# Mutating a nanobody against a bacterial ester cyclase

The target is a bacterial ester cyclase: MEPTEANKLVVQAYVKAFNQGDMQALRTIFAPDALVYGVLGWGSMEQVIPVWQELHNAFNIQLEVESIIAEGDEVAVRYTERGQSIGSFRGSAITDKTYEIVAMEHFVVRDGQVQRRWGARDSAAQFRQMGLSLG

The starting nanobody, numbered sequentially rather than by an antibody scheme: EVQLVESGGGLVQAGGSLRLSCAASGSITNILFIGWYRQAPGKQRVVVASIFSPGIELYSNSVKGRFTISRDNAKNTVYLQMNSLKPEDTAVYYCWLLTRRGKSYWGQGTQVTVSS

The two are predicted to dock like this:
């Protein structure tokens, strides 16, 4: 099997775990020393897991893979991301409004684990659609 | 050192069901994925369903909702329940295991033929 095919499977496992809000599964997908760039900047898994739990509780974020490409150790994914304001994130209001945006993630995968992950999304569009302030 | 033995293939009419089994034996450590690939005549071998990190089930879009992968850890056996079979599901189905060190093990394959 091609290494890039295995790396895509790892990332698809990540997407399923993320959509399920399964923080325990996410811990097994990432290397113990992984660094993750996300909504609050760079963090270790210890720092990021609580943020992902809060995001899931607040918005029930669902990622639909639109395109996935891989070369070497790297995997890049473009998503349609959907969610709804059903809980508070960092003190935000709760509006029950939904959102749909483009999201992108980039991964470095080594030895079957995610070593680095970058996530990018238009938070301004996300919050505007849900009727939330950016703080 | 790891042996995978498939069973359960055969001829079935469209709309029917089959259950494939894969018994794993030998030194099985550091499993990253275990699951099923298939190869239709003249085509490349492609993933059908797999289990990552003993709980995450992944399915190709062509079989999602129709096929179910499961694992019996006590018997070291992986199953593929195939429902609502279509002629395009006709292929040799291979049990497959990938270790974290990148080593792959393949079964001998079992033929599934779906007649219209």
């Amino acid at each position: 099997m091609e290494p890039t095919e295995a790396n895509k499977l790892v990332v698809q496992a990540y997407v399923k775990a993320f959509n399920q809000g399964d923080m325990q599964a996410l811990r097994t997908i990432f290397a113990p020393d992984a660094l993750v760039y996300g909504v609050l900047g760079w963090g270790s898994m210890e720092q990021v897991i609580p943020v992902w739990q809060e995001l899931h509780n607040a918005f029930n974020i669902q990622l639909e893979v639109e395109s996935i490409i891989a070369e070497g150790d790297e995997v890049a994914v473009r998503y349609t991301e959907r969610g709804q304001s059903i809980g508070s994130f960092r003190g935000s209001a709760i509006t029950d409004k939904t959102y749909e945006i483009v999201a992108m993630e980039h991964f470095v995968v080594r030895d079957g684990q995610v070593q680095r992950r970058w996530g990018a999304r238009d938070s301004a569009a996300q919050f505007r659609q849900m009727g939330l302030s950016l703080g | 050192e790891v042996q995978l033995v498939e069973s359960g293939g055969g001829l079935v009419q469209a709309g029917g069901s089959l259950r494939l089994s894969c018994a794993a034996s030998g030194s099985i450590t550091n499993i990253l994925f275990i699951g099923w690939y298939r190869q239709a005549p003249g085509k490349q071998r492609v993933v059908v369903a797999s289990i990552f990190s003993p709980g995450i089930e992944l399915y190709s879009n062509s079989v999602k909702g129709r096929f179910t992968i499961s694992r019996d850890n006590a018997k070291n056996t992986v199953y593929l329940q195939m429902n609502s079979l279509k002629p395009e599901d006709t292929a040799v189905y291979y049990c497959w295991l990938l270790t974290r060190r990148g080593k792959s093990y393949w079964g001998q394959g079992t033929q599934v033929t779906v007649s219209s």

All structures and effects on binding described here are computed, and none has been tested by experiment.

## Round 1: F52L

Compared with the starting design, the F52L variant is predicted to bind worse. F52, in the binder's CDR2, rests against the target's helical residues A13 and I29. Leucine is also hydrophobic, but its shorter, branched side chain may fit this surface less well. The variant's placement is too uncertain to confirm that.

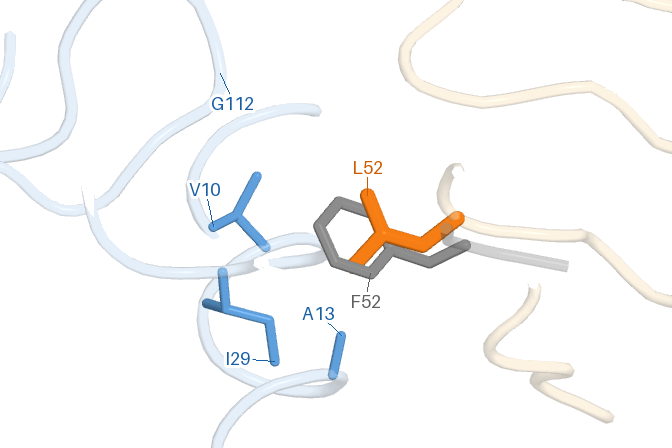
F52L, with the old side chain in gray, the new one in orange, and target residues V10, A13, I29 and G112 in blue. Dashes in these pictures mark polar contacts in a single prediction; the description keeps to bonds found in a majority of the models.

## Round 2: L32H

With L32H, the binder is expected to hold the target less tightly. L32 in CDR1 lies against target G112, a loop residue whose lack of a side chain allows close approach. Histidine gives no reliable pose, and its polar ring may be a poor substitute for leucine's nonpolar tip.

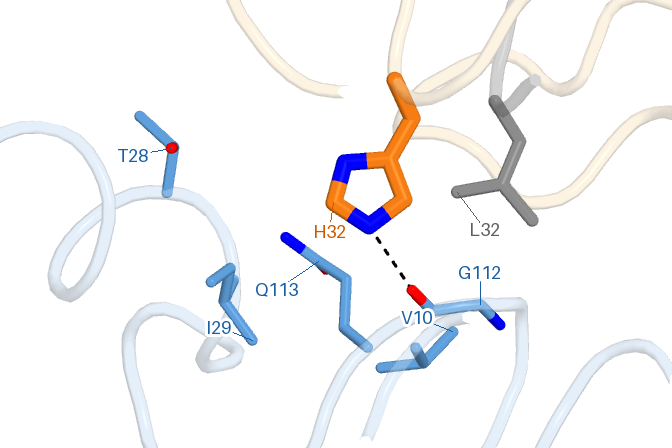
L32H beside target V10, T28, I29, G112 and Q113.

## Round 3: I56F

When I56F is introduced, the modeled complex is weaker. I56 in CDR2 nestles among target A13, K16, A25 and I29. A phenyl ring may be too bulky for that space, although the variant cannot be placed well enough to show a clash.

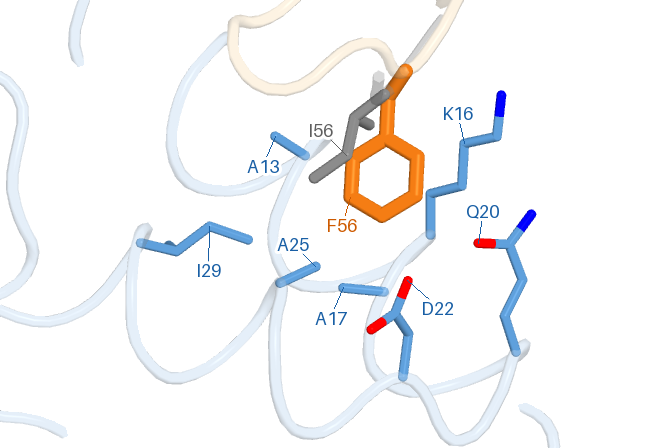
I56F among target A13, K16, A17, A25 and I29.

## Round 4: L32S

If L32S is applied, predicted binding goes down. Serine is small and polar, and probably cannot cover target G112 as leucine does, though its position is unresolved. Polar replacements of quite different sizes have now both fallen short here.

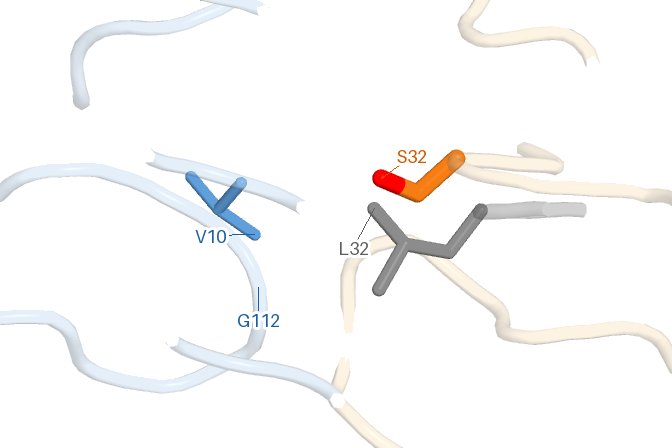
L32S near target V10 and G112.

## Round 5: L58G

The L58G variant's computed affinity decreases. L58 in CDR2 lies along a target helix, touching L9, Q12, A13 and K16. Residues three or four apart share a helical face, so a single side chain can span them. No dependable pose emerges for glycine, but it has no side chain to do this job.

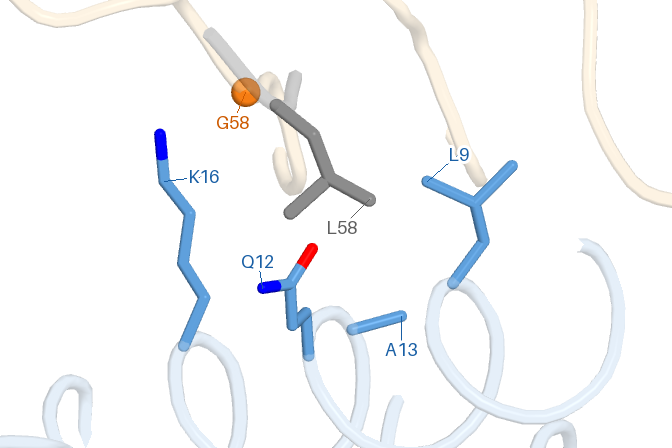
L58G alongside target L9, Q12, A13 and K16.

## Round 6: F52M

Set against the starting design, F52M is predicted to bind better, and it becomes the current lead. Methionine keeps the contacts with target A13 and I29 and also reaches V10. Its flexible, unbranched chain may follow this surface better than phenylalanine or leucine can. The gain comes even though the binder's framework residue Y37 loses its hydrogen bond to target E5.

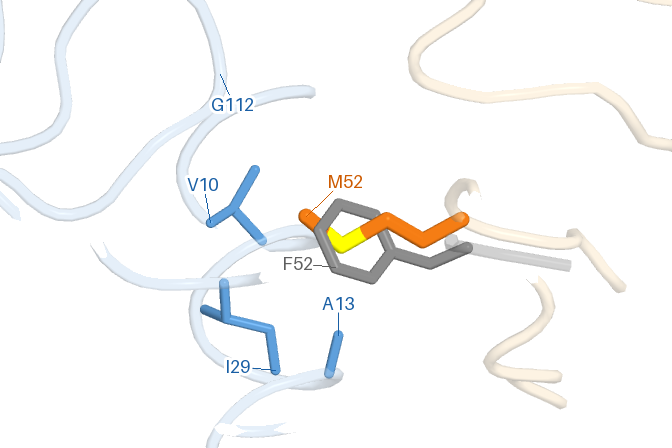
F52M with target V10, A13, I29 and G112.

## Round 7: I28V, L32N, M52F and S53N

With I28V, L32N, M52F and S53N together, the binder is expected to bind far less tightly than the current lead. Its I28 in CDR1 and S53 in CDR2 have no lasting contact with the target. M52F undoes the previous improvement, and L32N replaces the leucine on target G112 with a polar amide. The resulting pose is uncertain, and this round alone cannot divide the blame.

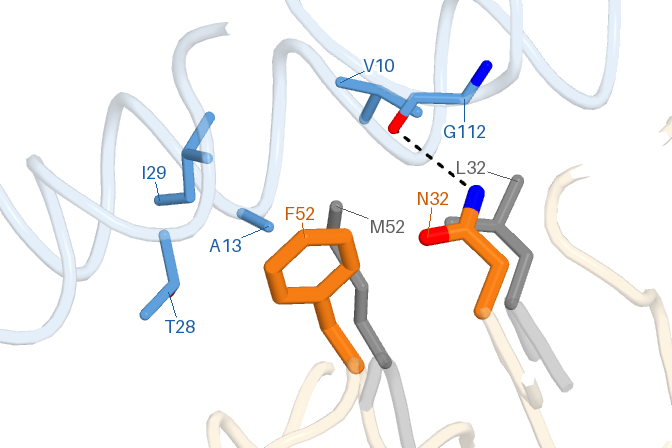
M52F and L32N with target V10, A13, T28, I29 and G112.

## Round 8: L32N

When L32N is introduced alone, the modeled complex is far weaker. This mutation is therefore enough to cause a large loss, though its companions in round 7 need not be harmless. Asparagine cannot be placed reliably, but it is close to leucine in size, which suggests that the contact with target G112 depends on nonpolar character.

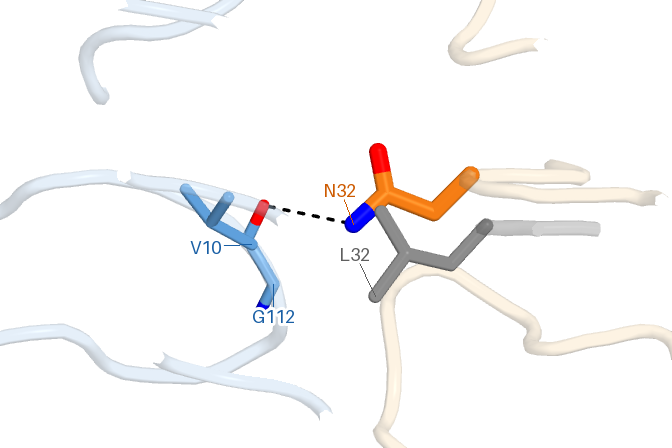
L32N next to target V10 and G112.

## Round 9: F33V, M52L, I56A and L58V

If F33V, M52L, I56A and L58V are applied, predicted binding drops sharply. In the current lead, F33 in CDR1 covers target L9 and V10, while the three CDR2 residues spread over the helical surface around target A13. Every replacement is still hydrophobic but has less reach. No clear pose results, so a general loosening of the packing is only a plausible explanation.

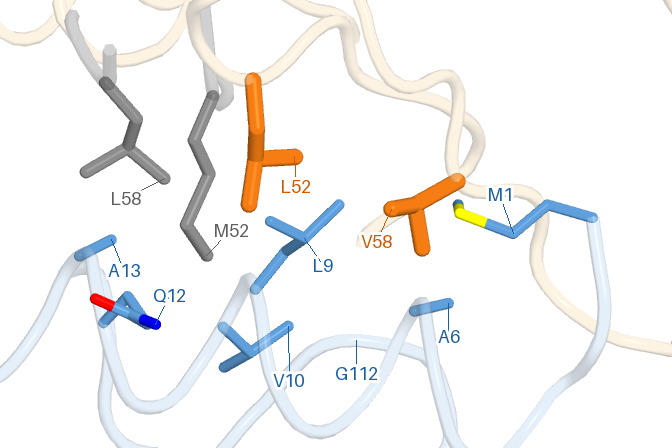
M52L and L58V with target L9, V10, Q12, A13 and G112.

## Round 10: P54G, I56V, G102I and S104E

Computed affinity increases for the variant carrying P54G, I56V, G102I and S104E, and all four pass into the current lead. In CDR2, G54 only grazes target T28, where proline had rested. V56 touches target A13 and K16, whereas isoleucine had touched A13, A25 and I29.

CDR3 becomes more involved. I102 meets target A6, where glycine made no steady contact. E104 lies against target M1 and hydrogen-bonds to its backbone, while serine hardly reached it.

Elsewhere, binder L32 gains target V10, binder L98 gains target M1, and binder R100 hydrogen-bonds to the backbone of target G112. The binder's Y37 and L58 lose target M1 and L9, respectively. The broader CDR3 contact may explain the improvement, but no single mutation can take the credit.

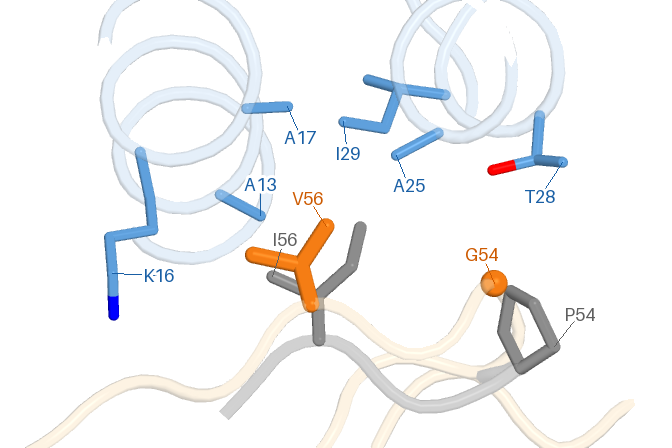
I56V and P54G with target A13, K16, A25, T28 and I29.

## Round 11: L32W, F33I, G54E and V56A

Against the current lead, the combination of L32W, F33I, G54E and V56A is predicted to bind far worse. It enlarges the side chain over target V10 and G112, removes the ring from target L9 and V10, adds a charge near target T28, and trims the residue facing target A13 and K16. Without a trustworthy pose, any of these could be responsible.

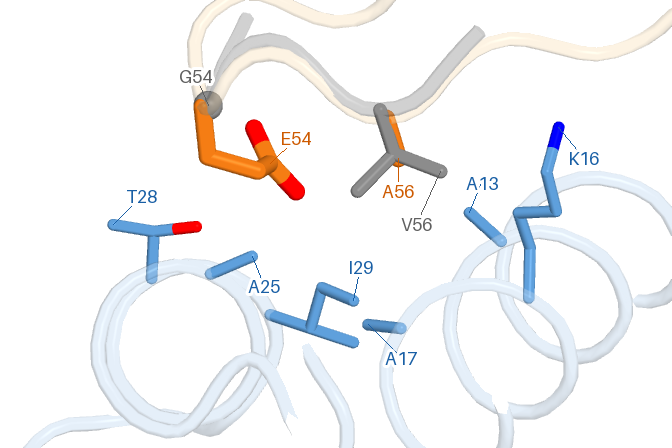
V56A and G54E, laid onto the earlier design's pose, near target A13, K16, T28 and I29.

## Round 12: F33L

With F33L alone, the binder is expected to bind far less tightly. Leucine preserves hydrophobicity but gives up the broad, flat ring that sits on target L9 and V10. The new arrangement is unresolved, yet so large a loss from so conservative a mutation suggests that the ring's size and shape matter.

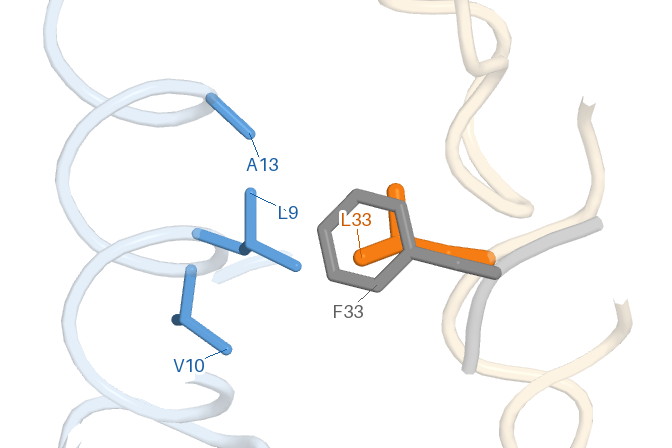
F33L beside target L9, V10 and A13.

## Round 13: M52H

When M52H is introduced, the modeled complex is far tighter, and this variant becomes the current lead. Just before the mutation, M52 touches target V10 and I29, whereas histidine settles against A13, T28 and I29. Binder V56 gains target A17, and binder L58 gains contact with target K16. The binder's R100 trades its hydrogen bond to target G112 for contact with Q113.

A compact, partly polar ring may suit a patch where threonine borders nonpolar residues better than phenylalanine, leucine or methionine does. No hydrogen bond from H52 appears, however, and the contacts do not fully explain the size of the gain.

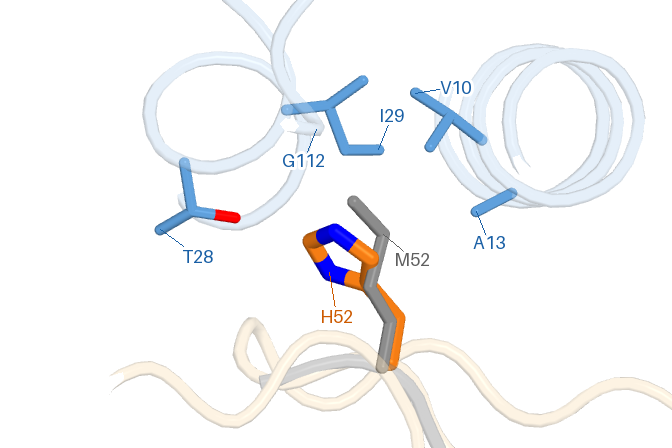
M52H with target V10, A13, T28, I29 and G112.

## Round 14: L32A, H52A, Y59W and I102E

If L32A, H52A, Y59W and I102E are applied, predicted binding falls steeply. The alanines cut back side chains that cover target V10 and G112, and A13, T28 and I29. I102E puts a charge where isoleucine meets the nonpolar target A6, while Y59 in CDR2 has no steady contact to lose. The pose is uncertain, and the effects cannot be separated.

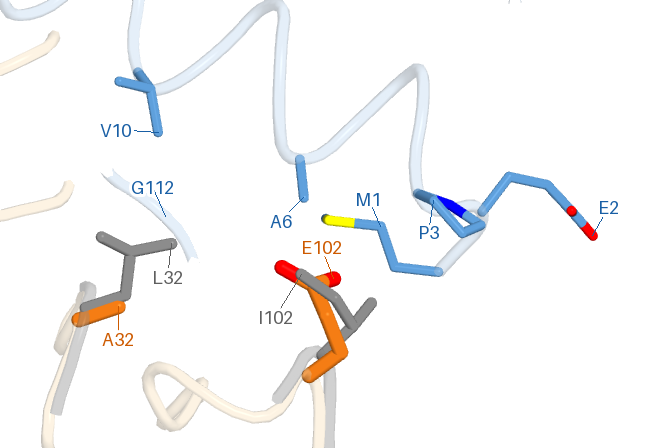
I102E and L32A, laid onto the earlier design's pose, near target M1, A6, V10 and G112.

## Round 15: E104S

The E104S variant's computed affinity is about the same, and the current lead keeps E104. Returning to serine removes the hydrogen bond to the backbone of target M1 and most of the contact with that residue. A bond to a chain terminus may add little because water competes for it. This hints that the gain in round 10 owes more to the other mutations.

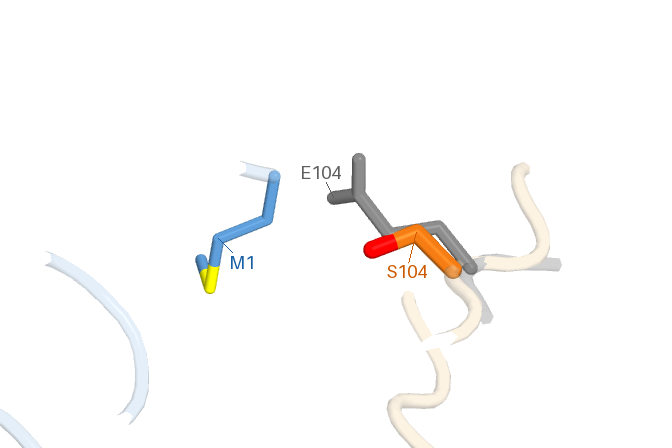
E104S next to target M1.

## Round 16: L58G

Compared with the current lead, the L58G variant is predicted to bind worse. Glycine loses leucine's contacts with target Q12 and K16, and the backbone of neighboring binder residue E57 loses its hydrogen bond to K16. The result agrees with round 5 and suggests that leucine both covers the helix and steadies its own stretch of backbone.

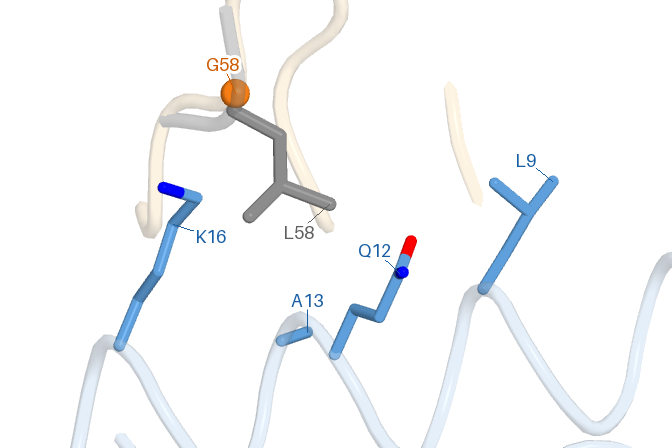
L58G with target L9, Q12, A13 and K16.

## Round 17: F33D, E57L, Y59Q and E104S

With F33D, E57L, Y59Q and E104S, the binder is expected to bind far less tightly. F33D is the main suspect, since it replaces the ring on target L9, V10 and A13 with a charge that is costly to bury. E104S alone changed little, binder E57 bonds to target K16 through its backbone, and binder Y59 makes no lasting contact. Still, F33D is not isolated here, and no reliable pose confirms the suspicion.

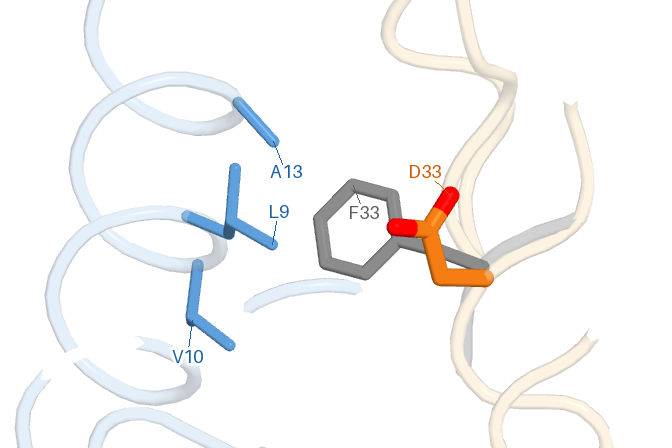
F33D, laid onto the earlier design's pose, beside target L9, V10 and A13.

## Round 18: V56I

When V56I is introduced, the modeled complex is about as tight as before, so V56 stays. Isoleucine keeps the contacts with target A13, K16 and A17, and its extra carbon reaches A25. An added contact does not necessarily improve predicted binding.

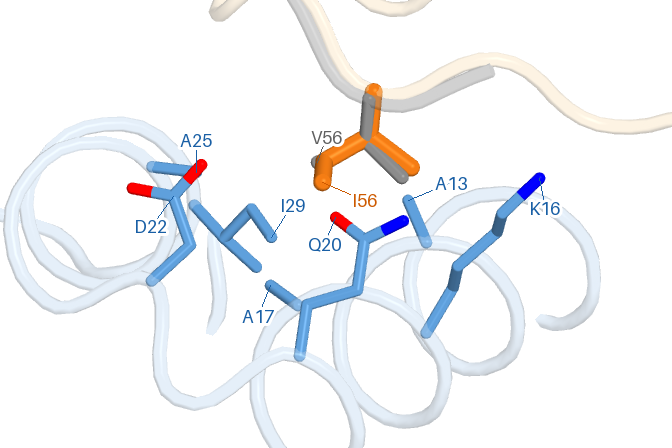
V56I among target A13, K16, A17, A25 and I29.

## The final design and what the target favors

The best design is the lead from round 13, which is predicted to bind far better than the start and has a confidently modeled interface. It carries F52H, P54G, I56V, G102I and S104E: EVQLVESGGGLVQAGGSLRLSCAASGSITNILFIGWYRQAPGKQRVVVASIHSGGVELYSNSVKGRFTISRDNAKNTVYLQMNSLKPEDTAVYYCWLLTRRIKEYWGQGTQVTVSS

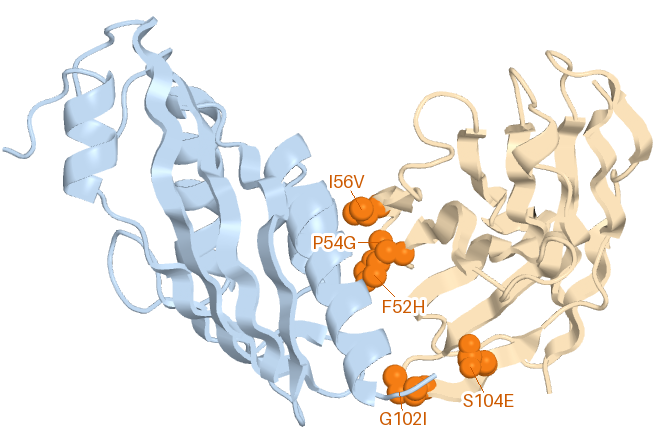
The whole final complex, with the target in pale blue, the binder in pale orange, and side chains that differ from the start as orange spheres.

The predictions favor a binder that fits closely over the target's largely nonpolar helical surface. In CDR1, that means phenylalanine at 33 on target L9, V10 and A13, and leucine at 32 against target V10 and G112. In CDR2, histidine is the best residue tried at 52, facing target A13, T28 and I29. Valine or isoleucine suits 56, and leucine at 58 covers target Q12 and K16 beside the backbone hydrogen bond from binder E57.

CDR3 extends the interface, with W96, L98 and E104 on target M1, I102 on target A6, and R100 on target D111 and Q113. Binder position 104 accepts serine about as well as glutamate, while G54 and I102 are supported only as part of a group.

The predictions argue against polar residues at binder position 32, losing the ring at 33, leucine at 52, phenylalanine at 56 and glycine at 58. Hydrophobicity alone is not enough on this surface, because each side chain also appears to need a suitable size and shape.